# Shaping a nanobody interface with a cupin protein

The target was a cupin domain-containing protein from Bacteroidota, possibly a single domain of it. The binder, a nanobody, sat against a site of strands and loops with a small contribution from a helix. All structures here were computed, and the outcomes came from predictions about the interface rather than measured affinities.

Target sequence: MKIIDEHTFEGKGYHPFLITDRWQVAYLNYAEAESLEQIEKLDIHHQTDEVFILLQGKAALIGASVTDQNITYDVVNMQPGIVYNIRREVWHKIAMQPGSQVLIIENNDTHLNDFEFFELTESQKSQLRECVTKIVSLTEN

Starting nanobody: QLQLVESGGGLVQAGGSMRLSCAASRNVETYFLGWHRQAPGKQRELVAKINVDYTKYADSVKGRFTISRDNTKNTVYLQMNSLKVEDTAVYYCAAFDSWTKELYWGQGTQVTVSS

Predicted starting complex, target first:
């Protein structure tokens, strides 16, 4: 009899696998939508922090300050063994290398309006790609 | 887009049972799936939801209703037992992608519980 539950996920994309009445844990396994070139918008959450941990490969964690039509990006080259917390009310996104895996911890969000999107202009997307490529290469090995 | 189609509603006597089904047009394994209902003159309310093994029920239906899913058929079910007149409502299937934050609704199916 096992008392300790074990979880994993081998597929592509976002898969929550441990869900409680307050918080959840998910894998994010690379899919094309998580590539730097496919990023079109930033996310914000108003009620949950979002914890990111790199498990495999490379990824860039992107924070942003958005004022009127101006964006300032804060890009981190994620490192193994580091816990990254995107606090609530922070604009963010992740860009991932093919084959990479990230662990995500956040509220078990049953509130449908705990998010907002900021659609990036072409100029803002170009700026983001430049900021990220200065920090880390996310192309296939 | 994801499409959701409910079935199984109708007329049932109080104390009876009924099973609702909701078929999704594509894979929804990683979505929160759920049932909501709207009684005449009231706001739509959550009845039950499921993701992976996590389930949650409205207090008013705990012990009487059971949500379940069949991922091979992209289908979610609501088994309703010990039905009461106050369970009379239009029941809506919902699918929520917790990553993209997209919410999809079905057209609804009427459940009428007579005394």
């Amino acid at each position: 009899m096992k008392i300790i539950d074990e979880h994993t996920f081998e597929g592509k994309g976002y898969h929550p696998f441990l869900i409680t009445d307050r918080w959840q844990v998910a894998y994010l396994n690379y899919a094309e939508a998580e590539s730097l070139e496919q990023i079109e918008k930033l996310d914000i959450h108003h009620q949950t922090d979002e914890v990111f941990i790199l498990l495999q490969g490379k990824a860039a964690l992107i924070g942003a300050s958005v004022t009127d039509q101006n964006i300032t990006y804060d890009v981190v080259n994620m490192q193994p063994g580091i816990v990254y917390n995107i606090r609530r009310e922070v604009w963010h996104k992740i860009a991932m290398q093919p084959g990479s895996q990230v662990l995500i911890i956040e509220n078990n969000d049953t509130h449908l309006n705990d998010f907002e999107f900021f659609e990036l202009t072409e100029s803002q997307k170009s700026q983001l790609r430049e900021c990220v490529t200065k920090i880390v290469s996310l192309t296939e090995n | 887009q994801l499409q959701l189609v409910e079935s199984g509603g109708g007329l049932v006597q109080a104390g009876g049972s009924m099973r609702l089904s909701c078929a999704a047009s594509r894979n929804v394994e990683t979505y929160f799936l759920g049932w909501h209902r709207q009684a005449p003159g009231k706001q739509r309310e959550l009845v039950a939801k499921i993701n992976v093994d996590y389930t949650k029920y409205a207090d008013s239906v705990k012990g009487r209703f059971t949500i379940s899913r069949d991922n091979t058929k992209n289908t979610v079910y609501l088994q309703m037992n010990s039905l009461k007149v106050e369970d009379t409502a239009v029941y809506y299937c919902a699918a929520f992608d917790s990553w993209t934050k997209e919410l999809y609704w079905g057209q609804g199916t009427q459940v009428t519980v007579s005394s």

Numbering ran sequentially along each chain, without an antibody scheme. In the binder's CDR1, Thr30 lay against target His15 and Phe32 against target Ile19. In CDR2, Asn51 and Tyr54 also met Ile19. In CDR3, Trp99 occupied a largely hydrophobic patch, while Phe96 and Lys101 touched target Phe115. Each candidate was made from the template, meaning the best design so far.

## The CDRs across the strands and Phe115

The first candidate had glycine in place of Phe96 and arginine in place of Lys101, and the predicted effect on binding was unfavorable. Both original residues had touched target Phe115, with the lysine also reaching Phe117. Glycine removed a side chain and may have loosened CDR3, but no reliable pose emerged to show it.

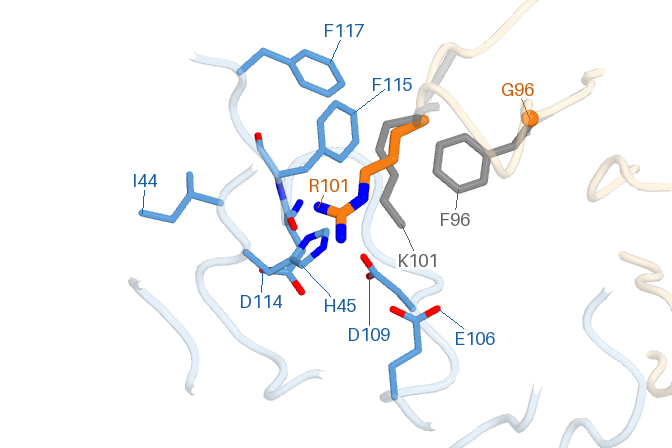
Arginine in place of Lys101 and glycine in place of Phe96 are overlaid on the earlier pose, with old side chains gray, new ones orange and target residues, including Phe115 and Phe117, blue. In every panel, a dashed line is a polar contact in that particular model; only those that persist from model to model count as bonds in the text.

With asparagine in place of Lys49, tryptophan in place of Tyr54 and phenylalanine in place of Trp99, modelled recognition of the target was poorer than in the template. Lys49 had made no steady contact, but Tyr54 had hydrogen-bonded to target Asn108 and Trp99 to target Glu34. The new pose was uncertain, though phenylalanine lacked the ring NH needed for the latter bond.

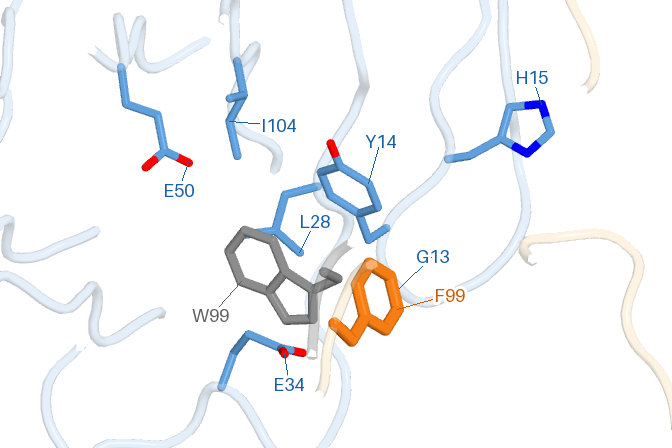
Phenylalanine in place of Trp99 is overlaid on the earlier pose near target Tyr14, Leu28 and Glu34.

For phenylalanine in place of Ser98, tryptophan in place of Lys101 and arginine in place of Leu103, affinity was estimated to be lower than the template's. Ser98 had only grazed target Tyr14 and Gln24, and Leu103 had no steady partner. The added rings may have crowded CDR3, which could not be placed confidently.

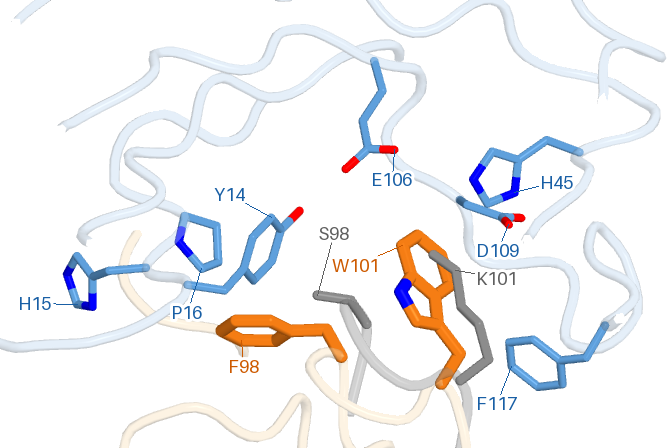
Tryptophan in place of Lys101 and phenylalanine in place of Ser98 are overlaid on the earlier pose near target Tyr14 and Phe117.

Tyrosine in place of Phe32, histidine in place of Asn51 and isoleucine in place of Tyr54 were predicted to make the nanobody bind worse. All three original residues had rested on target Ile19, and isoleucine could not supply Tyr54's hydroxyl. Without a dependable pose, disruption of this cluster remained an inference.

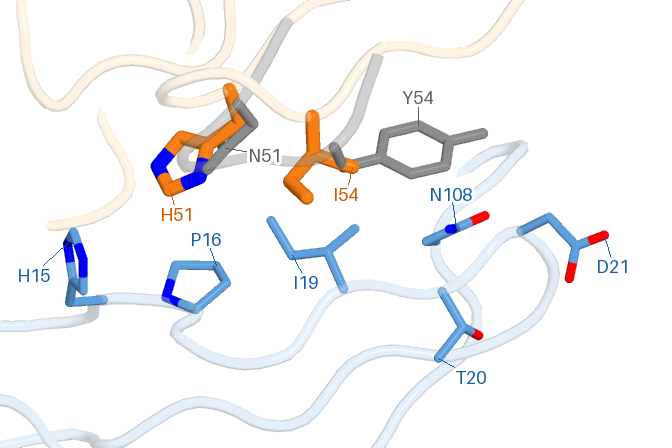
Isoleucine in place of Tyr54 and histidine in place of Asn51 appear with target Ile19, Asp21 and Asn108.

Leucine in place of Thr30 and isoleucine in place of Lys101 had an unfavorable computed effect on binding. The candidate's position was unresolved, but the result suggested that adding hydrophobic groups beside target His15, Phe115 and Phe117 was not sufficient.

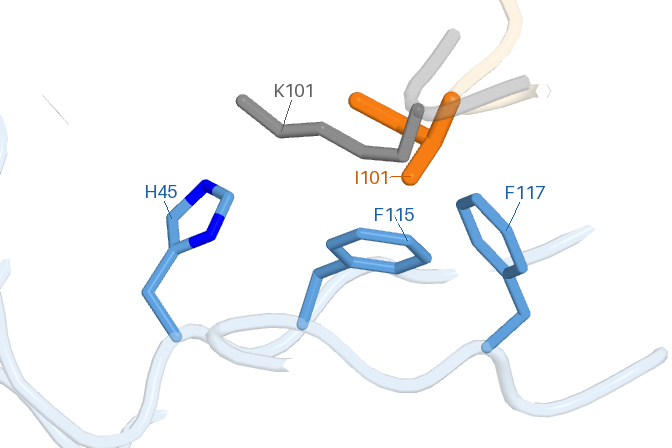
Isoleucine in place of Lys101 is overlaid on the earlier pose near target His45, Phe115 and Phe117.

With alanine in place of Val52, proline in place of Trp99 and lysine in place of Leu103, predicted recognition was poorer than in the template. Val52 and Leu103 had made little or no contact, whereas Trp99 had nestled against target Tyr14, Leu28, Ile94 and Ile104. Losing that ring was a plausible cause, although no trustworthy pose was found.

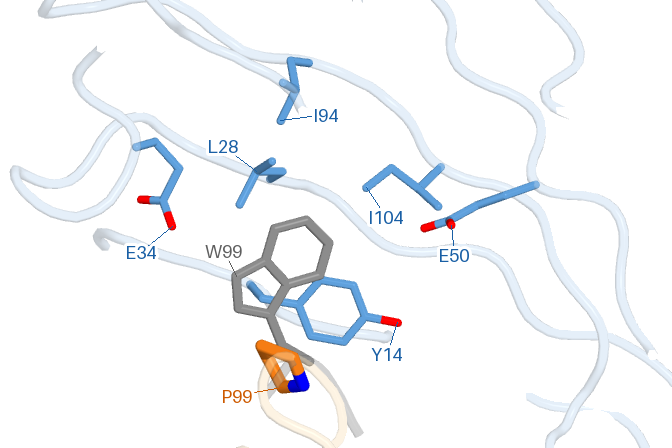
Proline in place of Trp99 is overlaid on the earlier pose near target Tyr14, Leu28 and Ile104.

## The target loop from Thr110 to Phe115

For tryptophan in place of Phe32 and alanine in place of Phe96, estimated affinity was far higher than the template's. Trp32 kept the contact with target Ile19 and added packing and a hydrogen bond to target His111, while Ala96 gave up target Phe115. Elsewhere, binder Thr30 met target Pro16, binder Val52 met target Phe17, and binder Lys101 hydrogen-bonded to target Thr110. Alanine may have made room for the larger, hydrogen-bonding indole, but neither mutation was tested alone. Both entered the template.

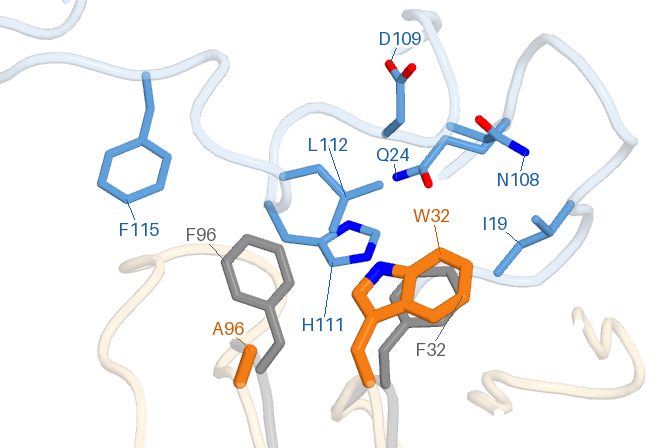
Tryptophan in place of Phe32 and alanine in place of Phe96 appear with target Ile19, His111 and Phe115.

Isoleucine in place of Glu102 and tryptophan in place of Leu103 were predicted to make the nanobody bind far worse. Neither position had held a steady contact before; now Ile102 touched target Phe115, and Trp103 touched target Thr110 and Leu112. The pose shifted, bringing binder Thr100 onto Phe115 and binder Lys101 into a salt bridge with target Glu106. However, Trp32 lost target His111 entirely and Val52 left target Phe17, losses that apparently outweighed the gains.

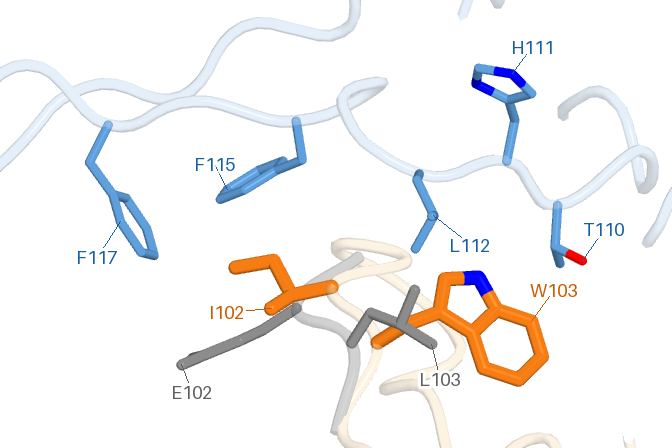
Tryptophan in place of Leu103 and isoleucine in place of Glu102 appear near target Thr110, Leu112 and Phe115, with the old binder laid onto the new pose.

Leucine in place of Tyr31, isoleucine in place of Glu102 and tryptophan in place of Leu103 had roughly no predicted effect on binding. This time Trp103 lay against target His111 and Leu112 and hydrogen-bonded to the His111 backbone, while Ile102 found no steady partner. Binder Thr30 traded target Pro16 for His15, and Val52 lost target Phe17. Only Leu31 distinguished this candidate from the previous one, yet it made no steady contact to explain the difference. The template was kept.

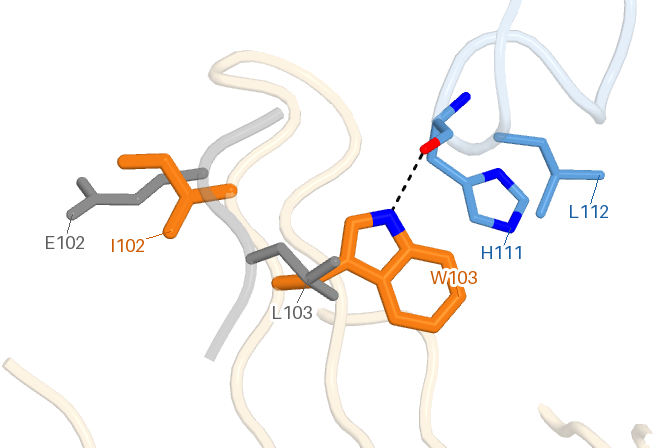
Tryptophan in place of Leu103 and isoleucine in place of Glu102 appear with target His111 and Leu112.

## The surfaces around target Pro16 and Phe117

With valine in place of Thr30, phenylalanine in place of Val52 and aspartate in place of Tyr54, modelled recognition was far poorer than in the template. Thr30 had touched target Pro16, Val52 had fitted against target Pro16, Phe17 and Ile19, and Tyr54 had hydrogen-bonded to target Asp21. No pose was reliable, but phenylalanine may have been too bulky, and aspartate may have repelled Asp21.

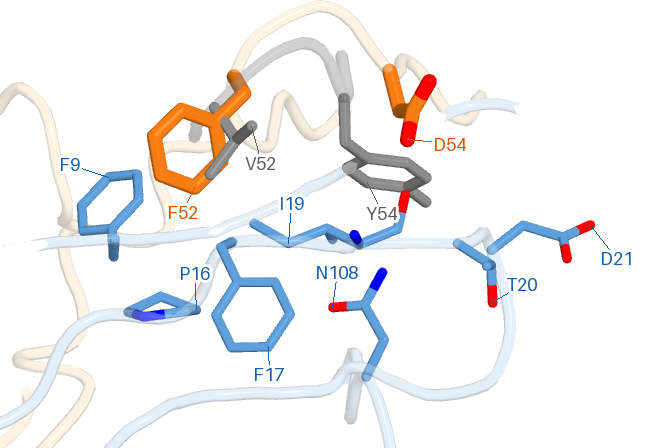
Aspartate in place of Tyr54 and phenylalanine in place of Val52 appear with target Phe17, Ile19 and Asp21.

For threonine in place of Lys49 and glycine in place of Lys101, affinity was estimated to be far below the template's. Lys49 had merely brushed target His111 and Leu112, whereas Lys101 had bonded to target Thr110 and lain along Phe115 and Phe117. Glycine's lack of a side chain was the likelier cause, though the new contacts were unresolved.

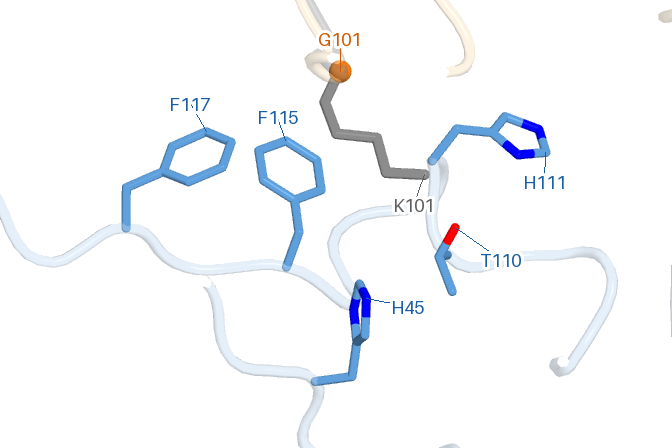
Glycine in place of Lys101 is overlaid on the earlier pose near target Thr110, Phe115 and Phe117.

Serine in place of Thr30, proline in place of Trp99 and histidine in place of Lys101 made computed binding much worse. Serine trimmed the side chain touching target Pro16, proline removed the indole bonded to target Glu34, and histidine lacked lysine's reach toward target Thr110. Any of these could have mattered, and the pose remained uncertain.

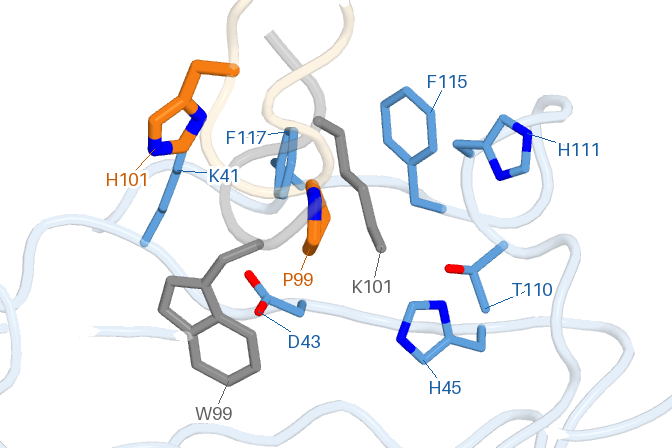
Histidine in place of Lys101 and proline in place of Trp99 are overlaid on the earlier pose, with target Thr110, Phe115 and Phe117.

Proline in place of Thr30, threonine in place of Ser98 and valine in place of Lys101 had a strongly unfavorable predicted effect on binding. In this template, Ser98 had rested on target Tyr14. The candidate could not be placed reliably, but valine was probably too short to span target Thr110 and Phe117, and proline may have distorted CDR1.

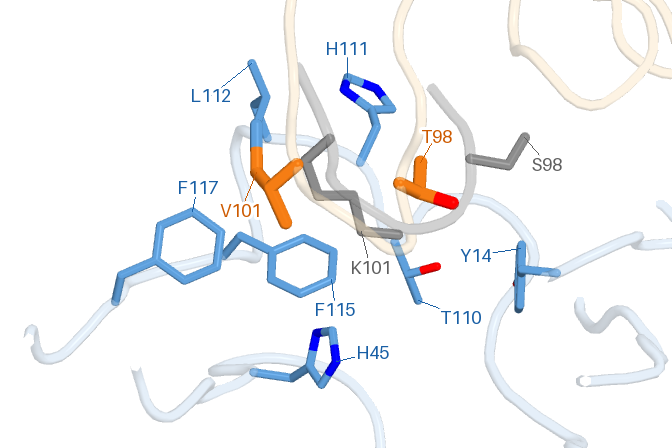
Valine in place of Lys101 and threonine in place of Ser98 appear with target Tyr14, Thr110 and Phe117.

## Target His15 and His111

With asparagine in place of Thr30, leucine in place of Tyr31 and tryptophan in place of Leu103, predicted recognition was improved over the template. Where Thr30 had touched target Pro16, Asn30 packed against target His15 and hydrogen-bonded to it, a role suited to an amide. Trp103 again covered target His111 and Leu112 and bonded to the His111 backbone, while Leu31 had no steady partner. These gains apparently outweighed the loss of Trp32's hydrogen bond to His111 and Ser98's contact with target Tyr14. All three mutations entered the template.

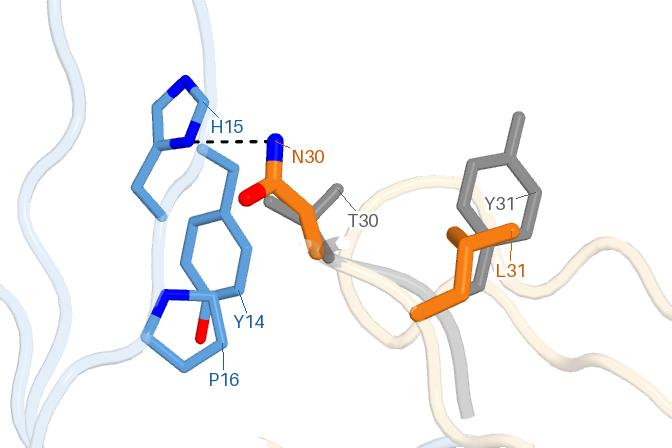
Asparagine in place of Thr30 and leucine in place of Tyr31 appear with target Tyr14, His15 and Pro16.

For leucine in place of Ala96 and glutamate in place of Trp103, estimated affinity was lower than the template's. Ala96 had by now come to touch target His111, and leucine preserved that contact. Glu103 kept neither the indole's packing nor its backbone hydrogen bond, making it the more probable cause.

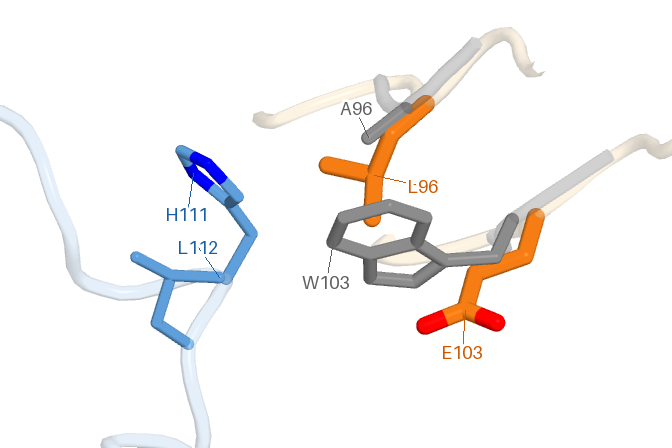
Glutamate in place of Trp103 and leucine in place of Ala96 appear with target His111 and Leu112.

Threonine in place of Asn30, aspartate in place of Asn51 and proline in place of Asp97 were predicted to make the nanobody bind far worse. The mutations removed the amide bonded to target His15, put a charge beside hydrophobic target Ile19, and constrained a position that had only skimmed target His111. With no dependable pose, their contributions could not be separated.

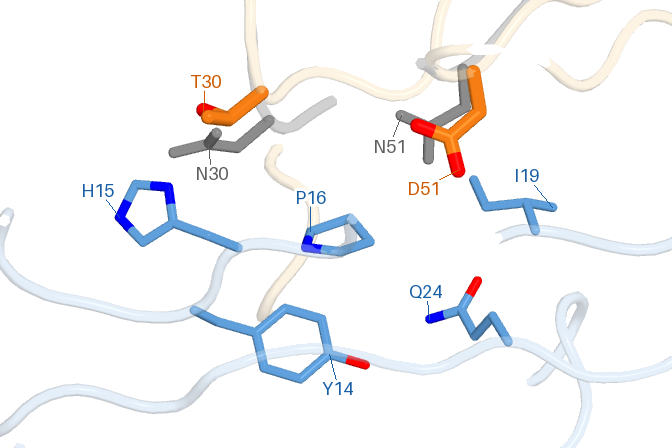
Threonine in place of Asn30 and aspartate in place of Asn51 are overlaid on the earlier pose near target His15 and Ile19.

Arginine in place of Asn30 and tyrosine in place of Ala96 had a strongly unfavorable computed effect on binding. Both introduced large side chains where compact ones had met target His15 and His111, respectively. Crowding was plausible, but the pose was too uncertain to confirm it.

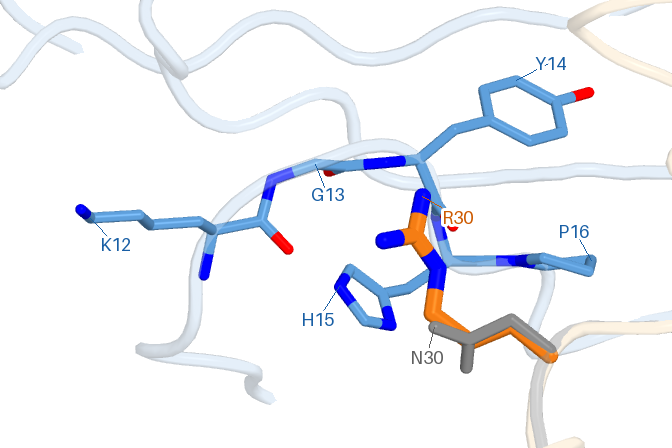
Arginine in place of Asn30 is overlaid on the earlier pose near target Tyr14, His15 and Pro16.

## The whole interface

The best design carried asparagine in place of Thr30, leucine in place of Tyr31, tryptophan in place of Phe32, alanine in place of Phe96 and tryptophan in place of Leu103. It was predicted to bind far better than the starting nanobody, with moderate confidence in the modelled interface.

Final nanobody: QLQLVESGGGLVQAGGSMRLSCAASRNVENLWLGWHRQAPGKQRELVAKINVDYTKYADSVKGRFTISRDNTKNTVYLQMNSLKVEDTAVYYCAAADSWTKEWYWGQGTQVTVSS

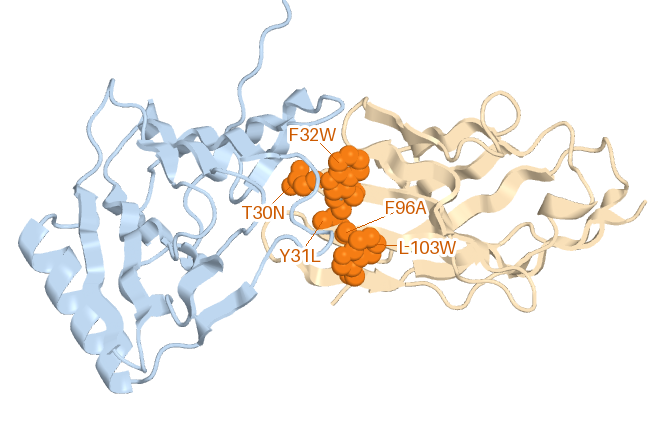
The final complex shows the target in pale blue and the binder in pale orange, with side chains that differ from the start as orange spheres.

The predictions favored binder aromatics that could both pack and hydrogen-bond: Trp99 on target Tyr14, Leu28 and Ile104 with a bond to Glu34; Tyr54 along target Ile19 to Asp21; and Trp103 on target His111 and Leu112, a fit seen only alongside binder Leu31. They also favored Trp32, bridging target Ile19 and His111, paired with a small alanine at binder position 96. Completing the interface were an amide at position 30 for target His15, compact, uncharged Asn51 and Val52 by target Ile19, and the long Lys101 for target Thr110, Phe115 and Phe117.

The predictions disfavored every candidate that replaced binder Tyr54, Trp99 or Lys101, put an acidic residue beside target Ile19, or introduced glycine or proline into the CDRs. New contacts that displaced Trp32 from target His111 also fared poorly. Because mutations always came in groups, these preferences were firmer for combinations than for any single side chain.